User: The target is 2-C-methyl-D-erythritol 4-phosphate cytidylyltransferase (IspD) from Wigglesworthia glossinidia brevipalpis.

Target sequence, whose residues take no prefix: MINHPEIIVIFPAAGIGKRMGYKYPKQYIKIKNKTILEHSISLFIDKIYVKKILIAINKKDYWFNKLSILKNKKINIVIGGKSRTESVISALKFVSKVDWVLVHDAVRPCLHKNDLNKLLKVINISPFGAILAAPIYDTVKKSYGNFISHTIKRNKLWRALTPQLFNLKILINCLKIITSKGEIITDESSALEKCGYKLNLVHGRSDNIKITYPEDLNFANFFINNIKE

Starting antibody Fv, numbered sequentially along its heavy (H:) and light (L:) chains: VH: QVQLVQSGAEVKKPGSSVKVSCKASGGTFSDYAMHWVRQAPGQGLEWIGYIIPIFGTAEYNQKFKDKATITADESTNTAYMELSSLRSEDTAVYYCAREGYESEGYLFDYWGQGTLVTVSS VL: DIQMTQSPSTLSASVGDRVTITCSASSSISDMHWYQQKPGKAPKLLIYAASSLESGVPARFSGSGSGTEFTLTISSLQPDDFATYYCQQYYSYPYTFGQGTKVEVK

Expert: All structures and binding effects discussed here are computed predictions, not measurements.

User: What does H:Y106M do?

Expert: Predicted binding is reduced, so the starting design remains the baseline. In CDR-H3, H:Y106 rests against I48 and hydrogen-bonds to K74. Methionine lacks both the ring and the hydroxyl, which may explain the loss, though the variant cannot be placed reliably on the target.

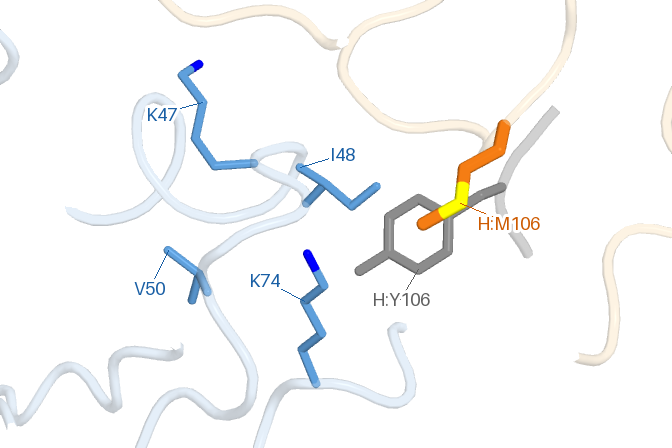
H:Y106M near I48 and K74, with the old side chain gray, the new one orange and target residues blue. Dashes in these pictures mark polar contacts in a single prediction; the text goes by what most predictions agree on, which may be fewer bonds.

User: What about H:F55W with L:Y91N?

Expert: The pair is predicted to be neutral and is not kept. In CDR-H2, H:F55 lies against P5, Y49 and L120. Tryptophan keeps these partners, reaches I7 and I123, and hydrogen-bonds to the L120 backbone, yet the added contacts bring no net gain. Position L:91, in CDR-L3, makes no lasting contact either way.

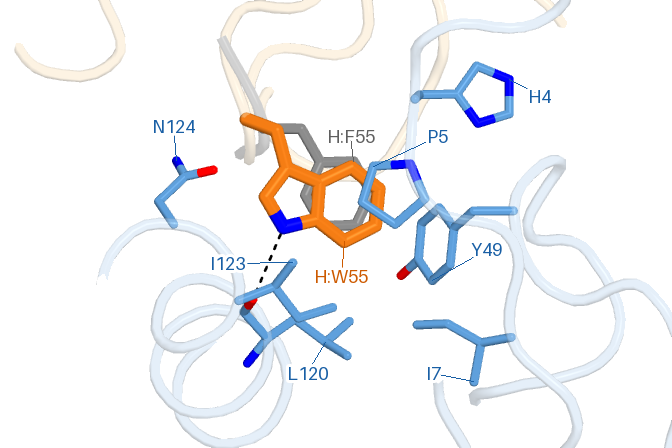
H:F55W with target P5, I7, Y49, L120 and I123.

User: And L:Y91N, L:S92D and L:Y93W together?

Expert: This is expected to hurt, and the baseline stands. Of these CDR-L3 residues, only L:Y93 consistently touches the target, at I2. The new pose is uncertain, so no single mutation can be blamed.

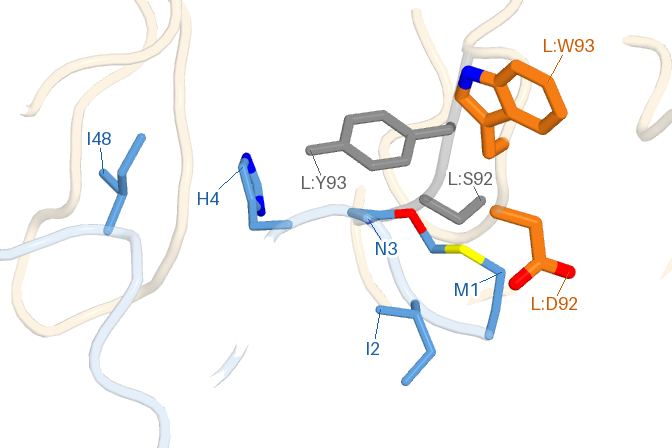
L:Y93W and L:S92D with target M1 through H4 and I48.

User: How does H:G105D fare with L:Y91N?

Expert: Predicted binding is essentially unchanged, and neither is adopted. Neither H:G105, in CDR-H3, nor L:Y91 has a steady partner in the baseline, and the variant's placement is too doubtful to show whether the replacements find one.

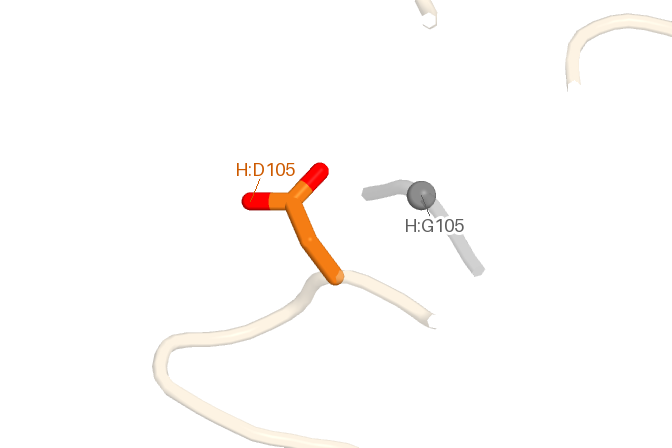
H:G105D, with no target residue near enough to draw.

User: What if H:S103F accompanies L:Y91N?

Expert: The modelled interaction gets weaker, so the variant is dropped. H:S103 in CDR-H3 only grazes N72. A bulky ring may fit poorly at that polar edge, but there is no dependable pose to confirm this.

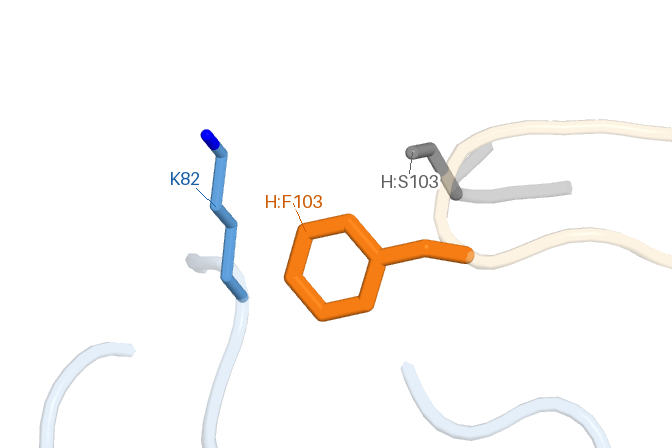
H:S103F with target K82, the old binder overlaid on the new pose.

User: And H:S30N with L:Y91N?

Expert: Predicted binding is improved, and this becomes the baseline. In CDR-H1, H:S30 brushes N117, while asparagine brushes Y49 as well. L:N91 gains a hydrogen bond to M1, but between backbones, so any side-chain role is probably indirect. Elsewhere, H:D31 trades its Y49 contact for a backbone bond to I48, H:Y106 reaches I2, L:Y93 reaches N3, and H:Y32 loses D46. Neither mutation is tested alone, so the credit belongs to the pair.

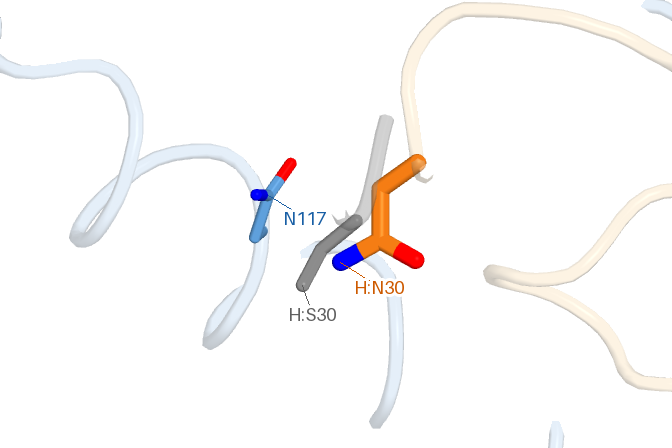
H:S30N beside target N117.

User: What does H:I54L change?

Expert: It is predicted to be neutral, so isoleucine stays. Both isomers sit against Y49, N117, L120 and K121, suggesting that this CDR-H2 position accepts either aliphatic shape. Other contacts shift in both directions: H:T28 loses K113, for example, while H:Y101 gains a bond to the K74 backbone.

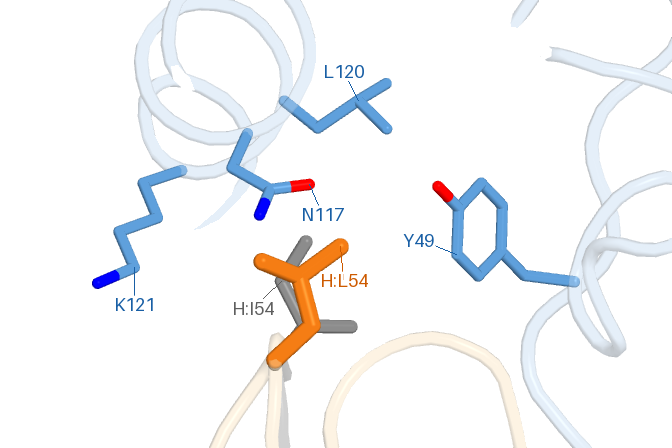
H:I54L among target Y49, N117, L120 and K121.

User: What about H:E99Q with H:E104S?

Expert: These CDR-H3 mutations are expected to help, and both enter the baseline. H:E99 lies against I48, whereas glutamine hydrogen-bonds to the D46 backbone. H:E104 forms a salt bridge with K73, whereas serine nestles against that lysine and bonds to its backbone. H:Y32 also recovers D46, though H:D31 loses its bond to I48. Unlike glutamate, both new side chains can donate hydrogen bonds, and removing negative charge near D46 plausibly eases repulsion.

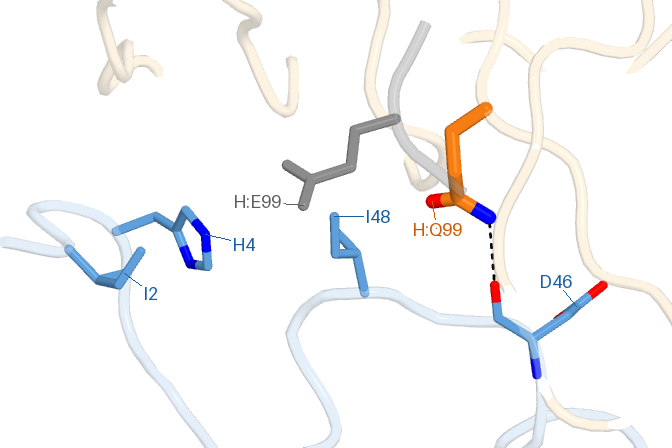
H:E99Q with target I2, H4, D46 and I48.

User: How do H:D31Y, H:F55Q, H:E59N and H:S104Y do together?

Expert: The modelled interaction gets much weaker, and the baseline holds. The mutations remove the H:D31 salt bridge to K47 and put a polar group where H:F55 meets P5, Y49 and L120. They also replace H:E59, which bonds to the N3 and H4 backbone, and H:S104, which bonds to that of K73. Any of these could matter, and no trustworthy pose emerges.

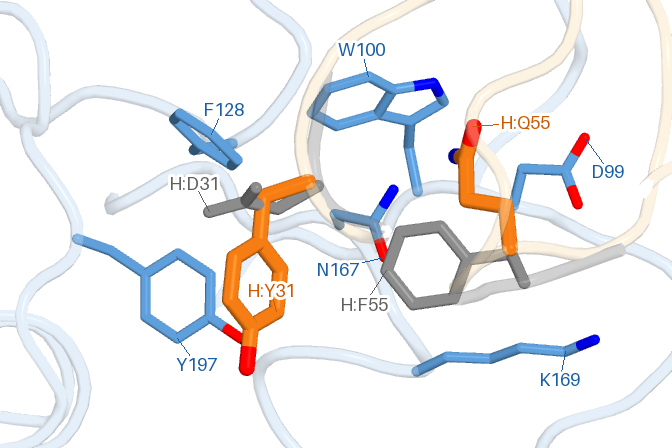
H:F55Q and H:D31Y with target residues including W100, F128 and Y197, the old binder overlaid on the new pose.

User: And H:N30H, H:I54W, H:E59T and H:Q99M?

Expert: This set is predicted to be strongly deleterious and is discarded. H:N30 only skims N117, but the others have more to lose. Tryptophan may crowd the H:I54 site by Y49 and L120, threonine may fall short of the N3 and H4 backbone, and methionine cannot reproduce glutamine's bond to D46. These remain guesses, since the variant's placement is unresolved.

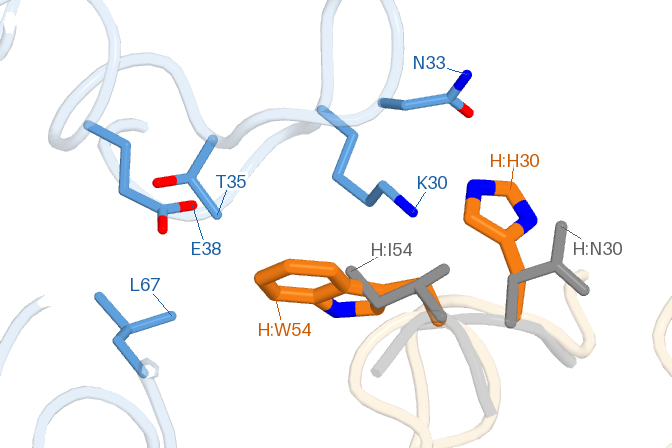
H:I54W and H:N30H with target K30, N33, T35, E38 and L67, the old binder overlaid on the new pose.

User: What happens with H:N30S, H:T57I, H:E102T, H:S103G and H:G105E?

Expert: The variant is slightly superior by the score, and all five carry forward. H:E105 forms a salt bridge with K73, where glycine has no steady partner. In CDR-H2, H:I57 gives up threonine's bond to the H4 backbone but lies along both N3 and H4. The restored H:S30 still grazes N117, while H:102 and H:103 stay out of regular contact. Meanwhile, H:Q99 swaps its D46 bond for contact with I48, and L:S30 loses a bond to K73. Such trades may explain why the gain is small.

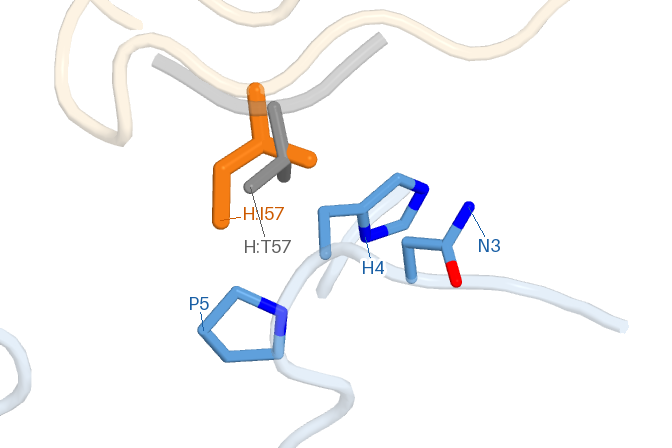
H:T57I beside target N3, H4 and P5.

User: How about H:I57Y, H:Q99E and H:T102E?

Expert: Predicted binding is greatly reduced, so none is kept. Tyrosine adds P5 to the N3 and H4 contacts, H:99 still touches I48, and H:102 still has no steady partner. H:I52 slips off Y49, and H:E59 no longer lies against H4. These modest shifts hardly explain so large a drop, though added negative charge, particularly near D46, may contribute.

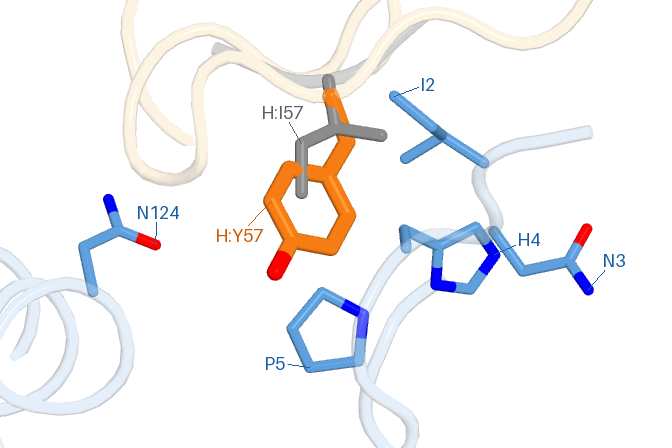
H:I57Y with target I2 through P5 and N124.

User: And H:I54L with H:Q99E?

Expert: This is inferior by the score, leaving the baseline in place. H:54 keeps Y49, N117, L120 and K121, and H:99 keeps I48, although H:F55 loses L120. Because H:I54L alone is neutral on an earlier baseline, the charge at H:99 is the likelier cause.

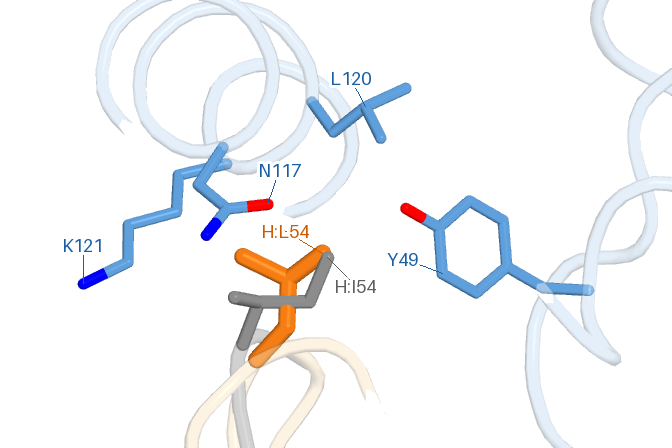
H:I54L against target Y49, N117, L120 and K121.

User: What do H:I52Y and L:Y93I do?

Expert: They are expected to hurt badly and are not retained. In CDR-H2, H:I52 fits among H4, I48 and Y49, where tyrosine may be too large, while L:Y93I removes the ring that meets I2. The resulting pose is unreliable, and the two effects cannot be separated.

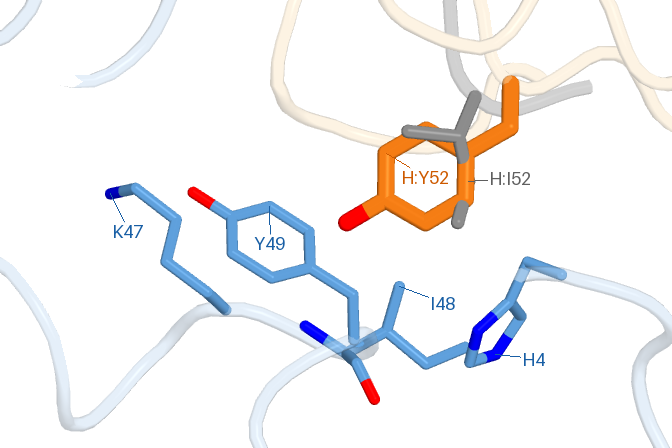
H:I52Y with target H4, K47, I48 and Y49.

User: Which design is best overall?

Expert: It is the baseline carrying H:T57I, H:E99Q, H:E102T, H:S103G, H:E104S, H:G105E and L:Y91N. Its predicted binding is much improved over the start, and its interface is modelled with moderate confidence.

Final sequence: VH: QVQLVQSGAEVKKPGSSVKVSCKASGGTFSDYAMHWVRQAPGQGLEWIGYIIPIFGIAEYNQKFKDKATITADESTNTAYMELSSLRSEDTAVYYCARQGYTGSEYLFDYWGQGTLVTVSS VL: DIQMTQSPSTLSASVGDRVTITCSASSSISDMHWYQQKPGKAPKLLIYAASSLESGVPARFSGSGSGTEFTLTISSLQPDDFATYYCQQYNSYPYTFGQGTKVEVK

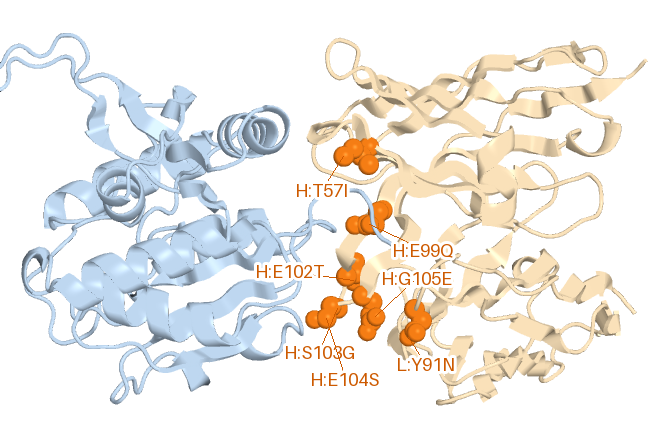
The final complex, with the target pale blue, the binder pale orange and side chains that differ from the start as orange spheres.

User: What does this target want from a binder?

Expert: The predictions favor a hydrophobic CDR-H2 over P5, I48, Y49 and L120: isoleucine at H:52, isoleucine or leucine at H:54, and phenylalanine or tryptophan at H:55. The target's N-terminus takes hydrogen bonds from H:Y50 and H:E59, with nonpolar contact from H:I57 and L:Y93. Tyrosines at H:32, H:101 and H:106 cover D46, I48 and K74.

Acids appear to suit positions facing lysines, pairing H:D31 with K47, framework H:E74 with K121, and H:E105 with K73. Neutral glutamine is favored at H:99, together with serine at H:104.

The predictions argue against methionine at H:106 and probably glutamate at H:99. Aromatics at H:52, H:54 or H:57, a polar H:55 and a shorter H:59 also call for caution, although each is seen only alongside other mutations.